User: The target is a DUF5675 domain-containing protein from Prevotella, possibly just one domain of it, and the binder is a nanobody.

Target: MTKIILKRIAKKKDYTIGCLYVDSNFVCNTLEDTDRGLKDTDNVLYVKAHKIFGKTAIPVGTYKIELTYSPKFKRVLPLLTNVKGFSGIRIHQGNFPTDTDGCILVGMNTFKGGVFRSEEKLNKLMELLKDKKDIEIEIK

Starting nanobody: EVQLVESGGGLVQTGDSLRLSCAASGSLSSNYSMAWFRQAPGKQRELVARVKSDGSTTYADFAKVRFTISRDTAKQTVYLQMSSLRPEDTAVYYCAVEDNYKFYWGQGTQVTVSS

Predicted complex (target, then binder):
């Protein structure tokens, strides 16, 4: 089991900053949309009623990850499975909150409002995951 | 190598307007975006505004009413029109280009707003 931990450390009006760990080792920061207090134990209708499309971070909780080909990004990327009220949630490159509709972006939070070095950090993450078959992410 | 040249900074008074410009040289993809950031003394650099290749814009909350970002694609140039300037707008303003998720930064131009 390869365990990813995403610790949300700053919750702002329009975005959320986190720290991402793989097997307890820090890898990078994350950038998500607004954290609206959703949990994976919430009813799916509650999640749908309280999210704003393209502007809501996914519920906190634990998700399995599959490494699957993304036609949009033309590469294999992590896909989170069984995300209540959301579809197509991946970890991918992007520097600003407007680069995602609920996905998890990776980089370094060296400026306010986004992340830097996104592709570099995504490539590092993919190197850590590429030979793993049992991957789980806990978002907290 | 992409190079950015900023201009238009200076010392102005509260309530004044100022227009920043930044020209990018070098080869960029068809999907690059341009942005303005600012950094006040002792503070983290922050996004002011961004314009994407499709023309869509994003503004920080403090900028939404008073600032306008625009671009001239033929010249690879971005502008920031700043109106109703206040002392808290005093900062170094940086031009940035994001192309294929890589950032290129200008050297910055100082904007100082006096009372």
């Amino acid at each position: 089991m390869t365990k990813i931990i995403l610790k949300r450390i700053a919750k702002k009006k329009d975005y959320t900053i986190g720290c991402l760990y793989v097997d307890s080792n820090f890898v990078c920061n994350t950038l998500e949309d607004t954290d609206r207090g959703l949990k994976d134990t919430d009813n799916v209708l509650y999640v749908k009623a309280h999210k704003i499309f393209g502007k809501t971070a996914i519920p906190v909780g634990t998700y399995k990850i599959e490494l699957t080909y993304s036609p949009k990004f033309k590469r294999v990327l992590p896909l989170l499975t069984n995300v209540k009220g959301f579809s197509g949630i991946r970890i991918h490159q992007g520097n600003f909150p407007t680069d995602t509709d609920g996905c998890i972006l990776v980089g370094m939070n060296t400026f306010k409002g986004g992340v830097f070095r996104s592709e570099e950090k995504l490539n590092k993450l993919m190197e850590l995951l590429k030979d793993k078959k049992d991957i789980e992410i806990e978002i907290k | 190598e992409v190079q950015l040249v900023e201009s238009g900074g200076g010392l102005v008074q509260t309530g004044d307007s100022l227009r920043l410009s930044c020209a990018a040289s070098g080869s960029l993809s068809s999907n690059y975006s341009m942005a303005w950031f600012r950094q006040a003394p002792g503070k983290q650099r922050e996004l002011v505004a961004r314009v994407k290749s499709d023309g869509s814009t994003t503004y920080a909350d403090f900028a939404k009413v008073r600032f306008t970002i625009s671009r001239d694609t033929a010249k690879q140039t971005v502008y920031l029109q700043m109106s109703s300037l206040r002392p808290e707008d005093t900062a170094v303003y940086y031009c940035a280009v994001e192309d294929n998720y890589k950032f290129y930064w200008g050297q910055g131009t100082q904007v100082t707003v006096s009372s």

How does this design sit?

Advisor: All structures and binding effects here are computed, with no experiment behind them. Numbering is sequential along each chain, with no antibody scheme.

The binder's framework residue Phe37 and CDR3 residue Phe103 both rest against target Phe96 and Phe111. Framework residues Arg45 and Leu47 form backbone hydrogen bonds with target Lys112. In CDR2, Arg50 makes a salt bridge to target Asp99, while CDR3's Glu98 and Tyr101 lie along the target loop from Gln93 to Phe96. This design is the first reference, the running best against which each round is compared.

User: The first round swaps binder Asn31 to Thr and Asn100 to Lys. Asn31 has no steady contact, and Asn100 grazes target Glu119. What happens?

Advisor: Predicted stability is about unchanged, so the reference stays. Neither new residue holds a contact, which may explain the indifference. Elsewhere, binder Trp105 gains packing on target Phe116, and Glu98 loses its packing on target Phe96.

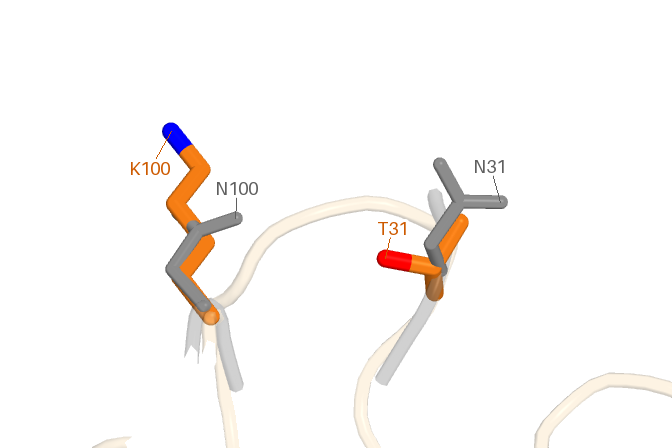
Asn31 to Thr and Asn100 to Lys, with no target residue near enough to draw; close-ups show old side chains gray, new ones orange and target residues blue. The close-ups each come from a single predicted structure, whose polar contacts are dashed; the text goes by what most predictions agree on, which may be fewer bonds.

User: What about Lys102 to Asn with Phe103 to Leu? Lys102 has no steady partner, while Phe103 touches target Asn95, Phe96, Phe111 and Phe116.

Advisor: The pair is predicted to destabilize the complex. No reliable pose emerges, so there are no new contacts to read and the cause is uncertain.

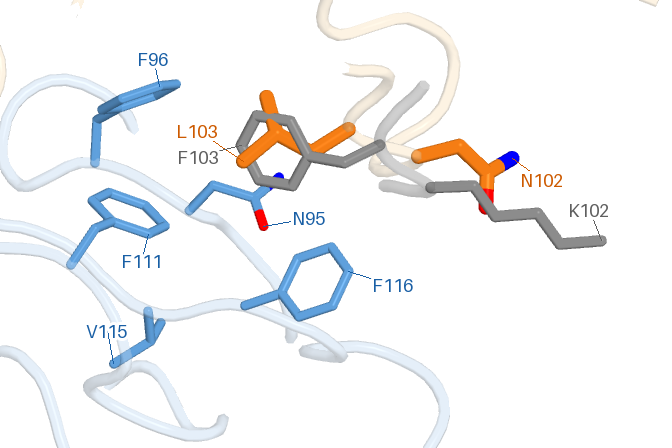
Lys102 to Asn and Phe103 to Leu, beside target Asn95, Phe96, Phe111 and Phe116.

User: Next is Arg50 to Gln with Tyr101 to Asn. Besides its salt bridge, Arg50 touches target Phe96 and hydrogen-bonds to Thr98. Tyr101 lies against target Gln93 and Gly94.

Advisor: These swaps are predicted to destabilize the complex, and the binder's placement is unclear. Losing either the positive charge or the ring's packing surface could be responsible.

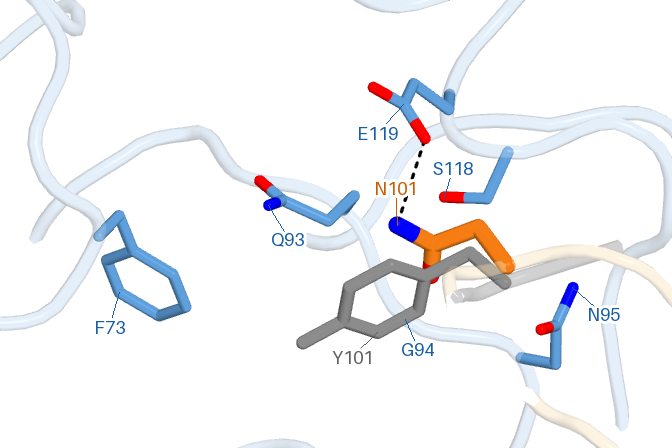
Tyr101 to Asn, near target Phe73, Gln93, Gly94 and Asn95.

User: Suppose Phe103 to Leu, in that cluster of target phenylalanines, comes with Asp54 to Ser, a CDR2 position without steady contacts.

Advisor: The prediction is essentially level, and neither swap is kept. Ser54 finds no partner, and Leu103 reaches only target Phe96 and Phe111. Binder Tyr101 picks up target Phe73, while Leu47's packing on Phe96 and Glu98's hydrogen bond to Asn95 disappear. Leucine seems an adequate hydrophobic substitute here.

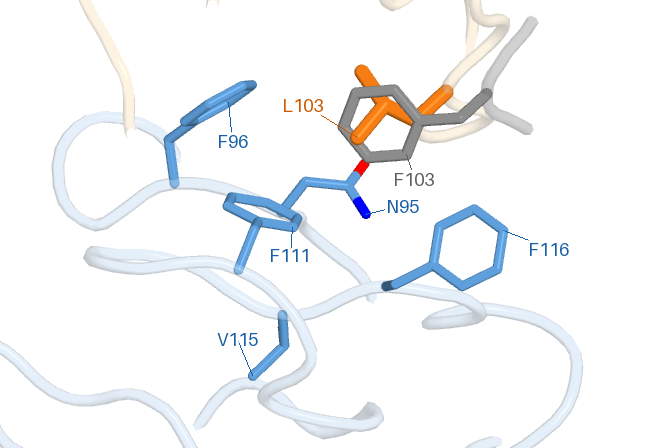
Phe103 to Leu, among target Asn95, Phe96, Phe111, Val115 and Phe116.

User: And Asn100 to Leu with Tyr101 to Lys? One brushes target Glu119, and the other covers Gln93 and Gly94.

Advisor: Destabilization is predicted, with no dependable pose. A flexible, charged lysine may cover that loop poorly, though Leu100 could also contribute.

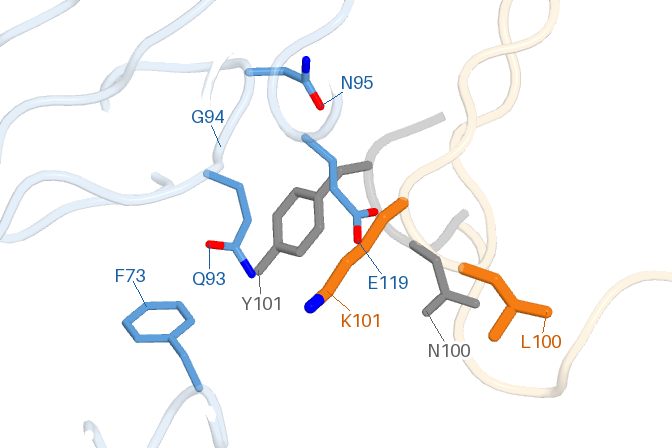
Asn100 to Leu and Tyr101 to Lys, near target Phe73, Gln93, Gly94 and Glu119.

User: What if Tyr101 to Lys is paired with Arg50 to Lys, changing the residues facing target Gln93 and Asp99?

Advisor: This too is predicted to destabilize the complex, and the docking is unresolved. Keeping a positive charge at 50 is not enough in this pair, but with Lys101 present, arginine's own importance stays unknown.

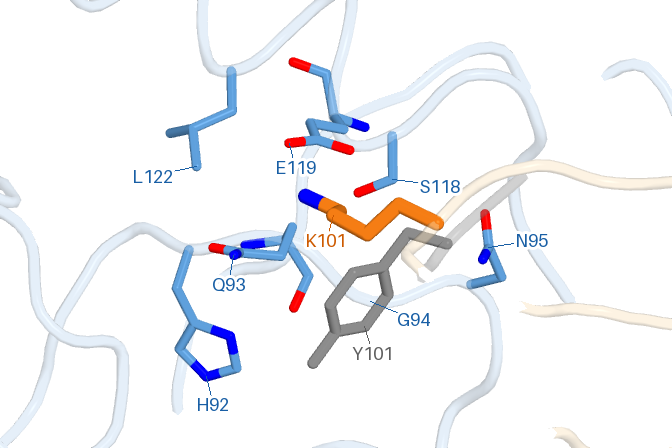
Tyr101 to Lys, overlaid on the reference pose near target His92, Gln93, Gly94 and Asn95.

User: Now Thr58 to Gln and Glu98 to Gln. Binder Thr58 skims target Thr98. Glu98 hydrogen-bonds to target Asn95, rests on Asn95 and Phe96, and sits close to Asp99.

Advisor: The swaps are predicted to stabilize the complex, and both enter the reference. Gln58 has no steady contact. Gln98 keeps the glutamate's partners and adds a hydrogen bond to target Asp99. Binder Tyr101 gains target Phe73 and Asp99, while Leu47 leaves Phe96 and Asp61 is no longer near target Asp14.

The likeliest explanation is at 98, although that swap is not isolated. Two neighbouring carboxylates repel, whereas an amide of similar size can donate a hydrogen bond to the acid.

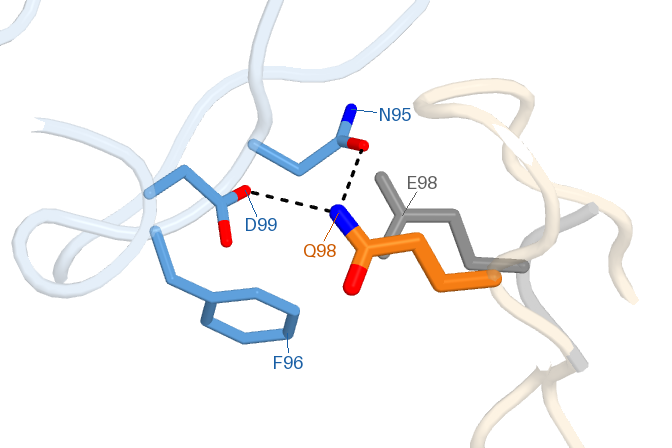
Glu98 to Gln, beside target Asn95, Phe96 and Asp99.

User: On this reference, how do Lys102 to Asn and Phe103 to Leu fare? Lys102 now grazes target Asn95 and Glu119, and Phe103 has its original four partners.

Advisor: They are predicted to stabilize the complex greatly, and both are carried forward. Each new residue keeps its predecessor's contacts. Binder Gln44 loses a hydrogen bond to the backbone of target Asn109, and Gln98 stops packing on Asn95, so the contacts do not explain the gain.

This same pair is unfavorable on the starting design. Its effect thus appears to depend on Gln58, Gln98 or both.

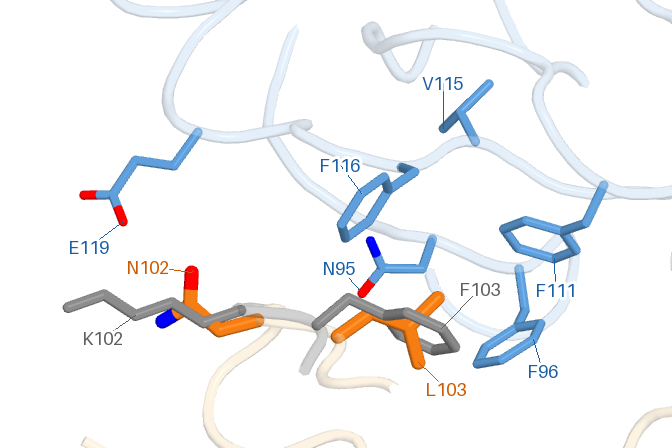
Lys102 to Asn and Phe103 to Leu, near target Asn95, Phe96, Phe111, Phe116 and Glu119.

User: Take Tyr101 to Arg with Leu103 to Asn. Tyr101 contacts target Phe73, Gln93, Gly94 and Asp99, and Leu103 contacts Asn95 and the three phenylalanines.

Advisor: A large destabilization is predicted, without a trustworthy pose. Asparagine is roughly leucine's size but polar, probably a poor match for aromatic rings. Arg101 may add to the cost.

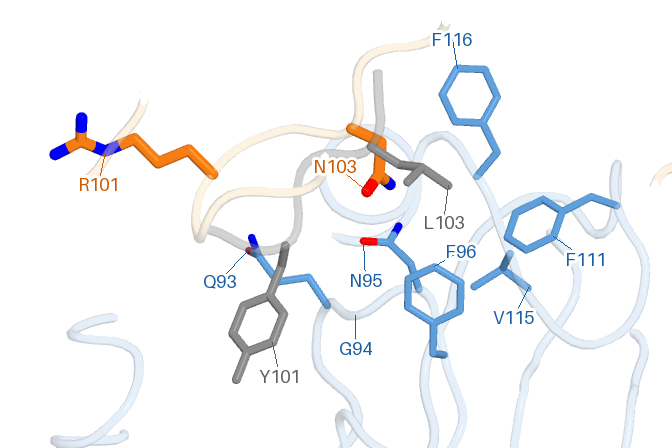
Tyr101 to Arg and Leu103 to Asn, overlaid on the reference pose near target Gln93, Phe96 and Phe111.

User: With those same contacts in play, what about Tyr101 to Gly and Leu103 to Ser?

Advisor: The complex is predicted to be strongly destabilized, and no clear arrangement results. Both swaps remove packing surface, and glycine may also loosen CDR3.

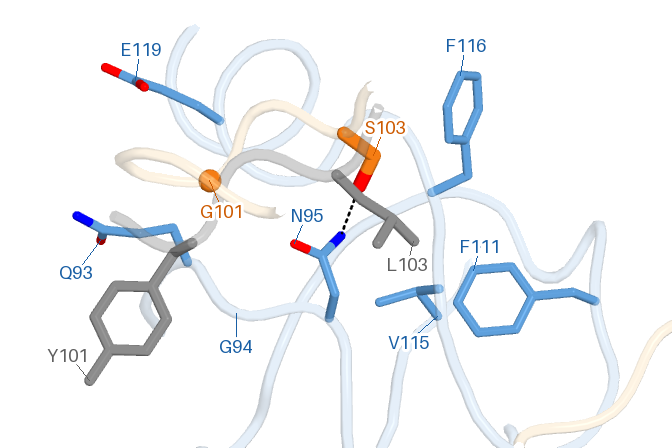
Tyr101 to Gly and Leu103 to Ser, near target Gln93, Gly94, Phe111 and Phe116.

User: Then Tyr101 to Val and Asn102 to Leu? The tyrosine lies on the target's Gln93 loop, and the asparagine lightly touches Asn95 and Glu119.

Advisor: They are predicted to destabilize it sharply, leaving the pose uncertain. Valine is short and branches next to the backbone, so it may not reach far enough. Alternatively, leucine may suit the polar surroundings of 102 poorly.

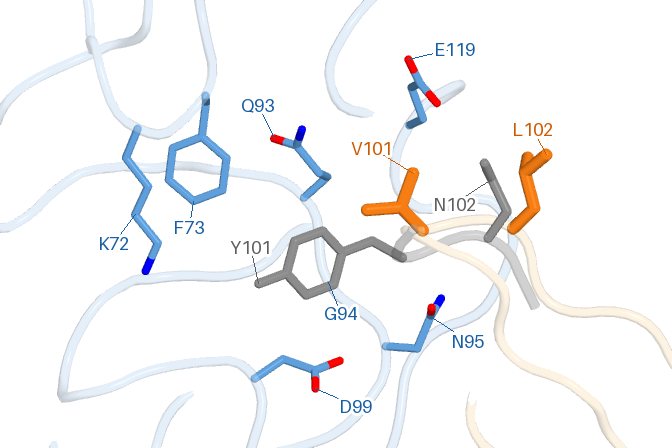
Tyr101 to Val and Asn102 to Leu, near target Phe73, Gln93, Asn95 and Glu119.

User: Consider Gln98 to Ile with Tyr101 to Ser. Gln98 hydrogen-bonds to target Asn95 and Asp99 and leans on Phe96, while Tyr101 spans Phe73, Gln93, Gly94 and Asp99.

Advisor: The predictions show heavy destabilization and no settled pose. Isoleucine's side chain cannot form those hydrogen bonds, and serine offers little surface. Either loss could matter.

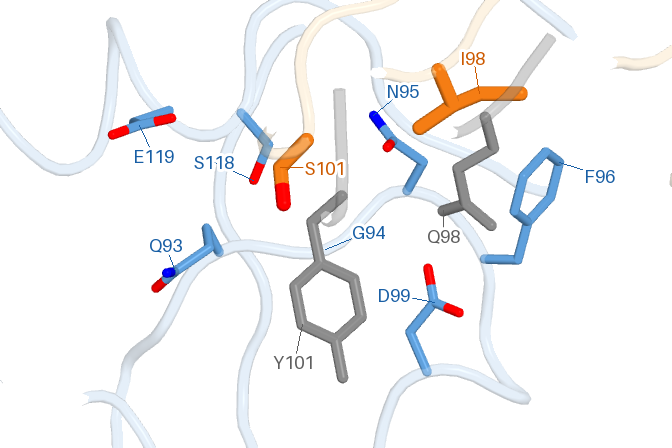
Gln98 to Ile and Tyr101 to Ser, near target Gln93, Asn95, Phe96 and Asp99.

User: How about Gln98 to Tyr and Leu103 to Tyr? Both current residues touch target Asn95 and Phe96, with Gln98 also bonding to Asp99.

Advisor: This pair is predicted to destabilize the complex severely, with no convincing placement. Two bulky rings may crowd the same stretch of target, and Tyr103 could bring a hydroxyl into the hydrophobic patch.

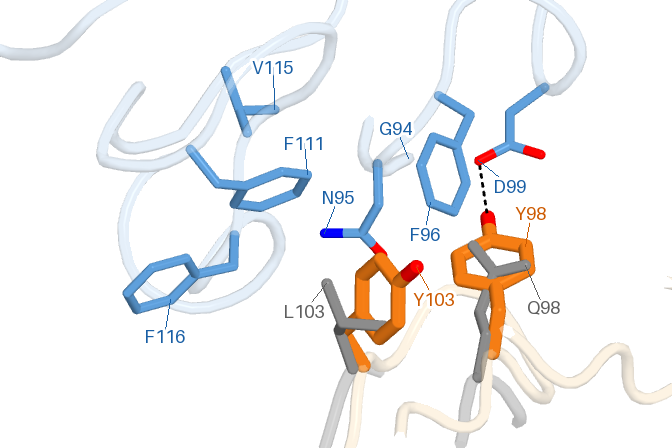
Gln98 to Tyr and Leu103 to Tyr, near target Asn95, Phe96, Asp99 and Phe111.

User: And Gln98 to Asp with Leu103 to Phe, changing the partner of target Asp99 and the residue among the phenylalanines?

Advisor: Predicted stability falls steeply, and the pose is undetermined. Aspartate probably restores repulsion with Asp99 while shortening the reach. Phe103 fits in earlier references, but returning to it may also undo some of round eight's gain.

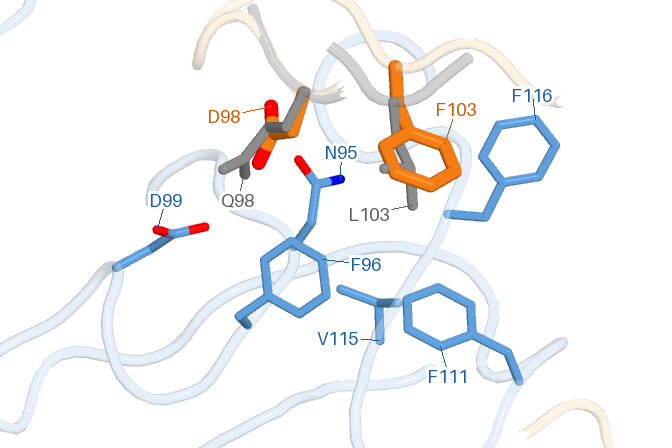
Gln98 to Asp and Leu103 to Phe, overlaid on the reference pose near target Phe96, Asp99 and Phe111.

User: What of Asn100 to Asp with Tyr101 to Lys? Asn100 now just brushes target Gln93, and Tyr101 touches Phe73, Gln93, Gly94 and Asp99.

Advisor: They are predicted to destabilize the complex by a wide margin. Asp100 still brushes Gln93. Lys101 loses Phe73, keeps the other three partners and forms a salt bridge with Asp99. That bridge may not repay the cost of pulling a charge away from water, or Asp100 may be unfavorable itself. A new salt bridge does not guarantee a gain.

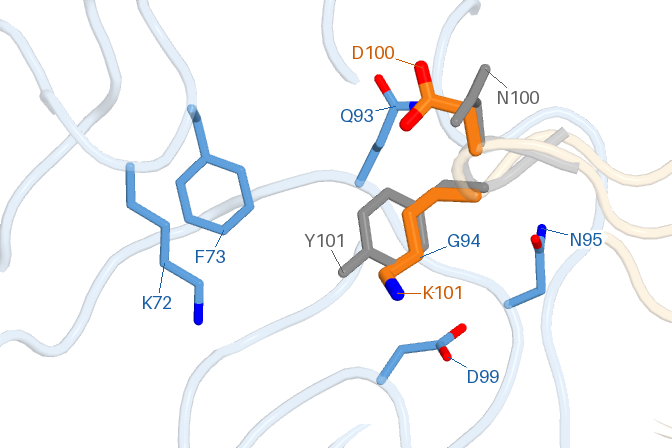
Asn100 to Asp and Tyr101 to Lys, near target Phe73, Gln93, Gly94 and Asp99.

User: Next, Tyr101 to Arg and Leu103 to Gly, at the target's Gln93 loop and phenylalanine cluster respectively?

Advisor: A major loss of stability is predicted, with no reliable docking. Glycine would leave the cluster uncovered, and any attraction between arginine and target Asp99 seems insufficient to compensate.

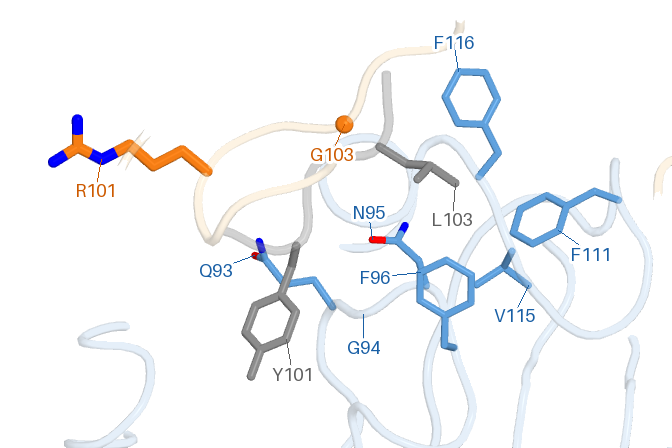
Tyr101 to Arg and Leu103 to Gly, overlaid on the reference pose near target Gln93, Phe96 and Phe116.

User: At those two contact sites, what do Tyr101 to Thr and Leu103 to Ala do?

Advisor: They are predicted to destabilize the complex markedly, and the pose is again unclear. Alanine is nonpolar but probably too small to bridge the rings, and threonine may fall short of the loop.

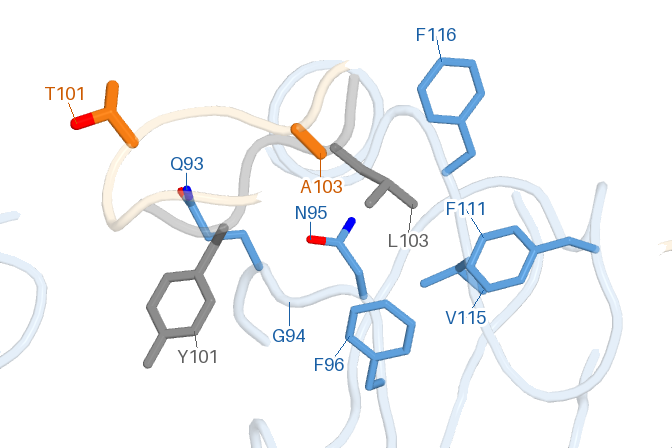
Tyr101 to Thr and Leu103 to Ala, overlaid on the reference pose near target Gln93, Phe96 and Phe111.

User: And Asp54 to Ser with Tyr101 to Leu? Asp54 has no steady partner, and Tyr101 meets target Phe73, Gln93, Gly94 and Asp99.

Advisor: The pair is predicted to stabilize the complex and becomes the reference. Ser54 makes no steady contact. Leu101 gives up Phe73, keeps the other three partners and adds a backbone hydrogen bond to target Gln93. Binder Asn102 also gains a hydrogen bond to Gln93.

Leucine may preserve enough uncharged packing surface while letting CDR3 settle closer. Since Ser54 also appears in the level fourth round, Leu101 is the likelier contributor, though it is never tried alone.

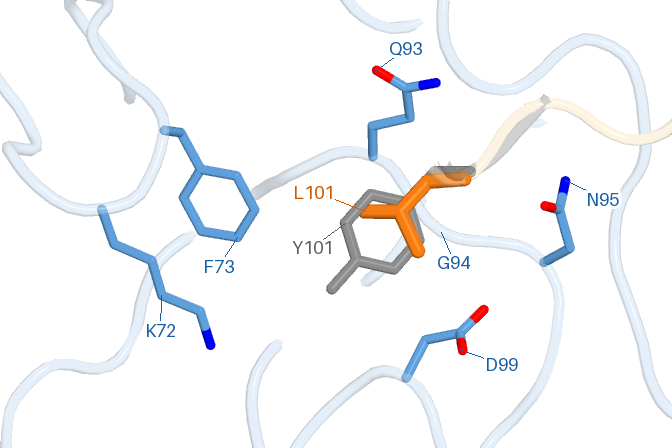
Tyr101 to Leu, near target Phe73, Gln93, Gly94 and Asp99.

User: Which design is best overall?

Advisor: That last one, which has a confidently modelled interface and is predicted to form a far more stable complex than the start. It carries Asp54 to Ser, Thr58 to Gln, Glu98 to Gln, Tyr101 to Leu, Lys102 to Asn and Phe103 to Leu.

Final nanobody: EVQLVESGGGLVQTGDSLRLSCAASGSLSSNYSMAWFRQAPGKQRELVARVKSSGSTQYADFAKVRFTISRDTAKQTVYLQMSSLRPEDTAVYYCAVQDNLNLYWGQGTQVTVSS

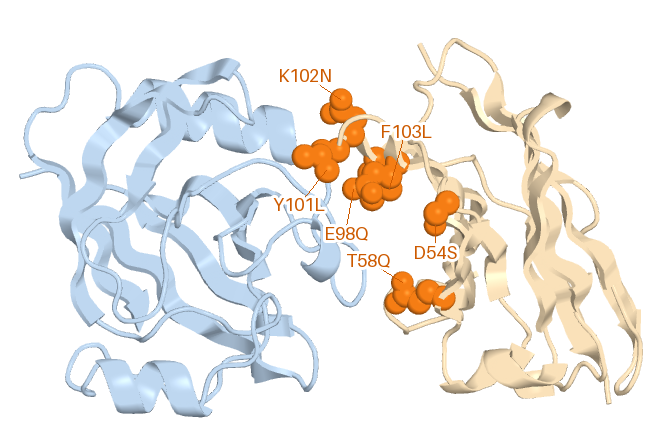
The final complex, with the target pale blue, the binder pale orange and side chains that differ from the start as orange spheres.

User: So what does this target want from a binder?

Advisor: The predictions favor hydrophobic cover for target Phe96, Phe111 and Phe116, supplied by binder Leu103 with framework Phe37 and Trp105. Binder Arg50 also rests on Phe96, although its starting salt bridge is absent from the final interface. Framework residues 44 to 46 hold target Lys112, partly through a backbone hydrogen bond.

At the polar edge, they favor a neutral amide at binder 98, hydrogen-bonding to target Asn95 and Asp99. Position 101 does best with a substantial uncharged side chain, leucine or else tyrosine, against target Gln93 and Gly94. Beside it, Asn102 offers Gln93 another hydrogen bond.

They disfavor designs with an acid, isoleucine or tyrosine at 98, small or positively charged residues at 101, and small or polar residues at 103. Every swap comes in a pair, so these preferences are inferences, and the same pair can fare differently once other positions change.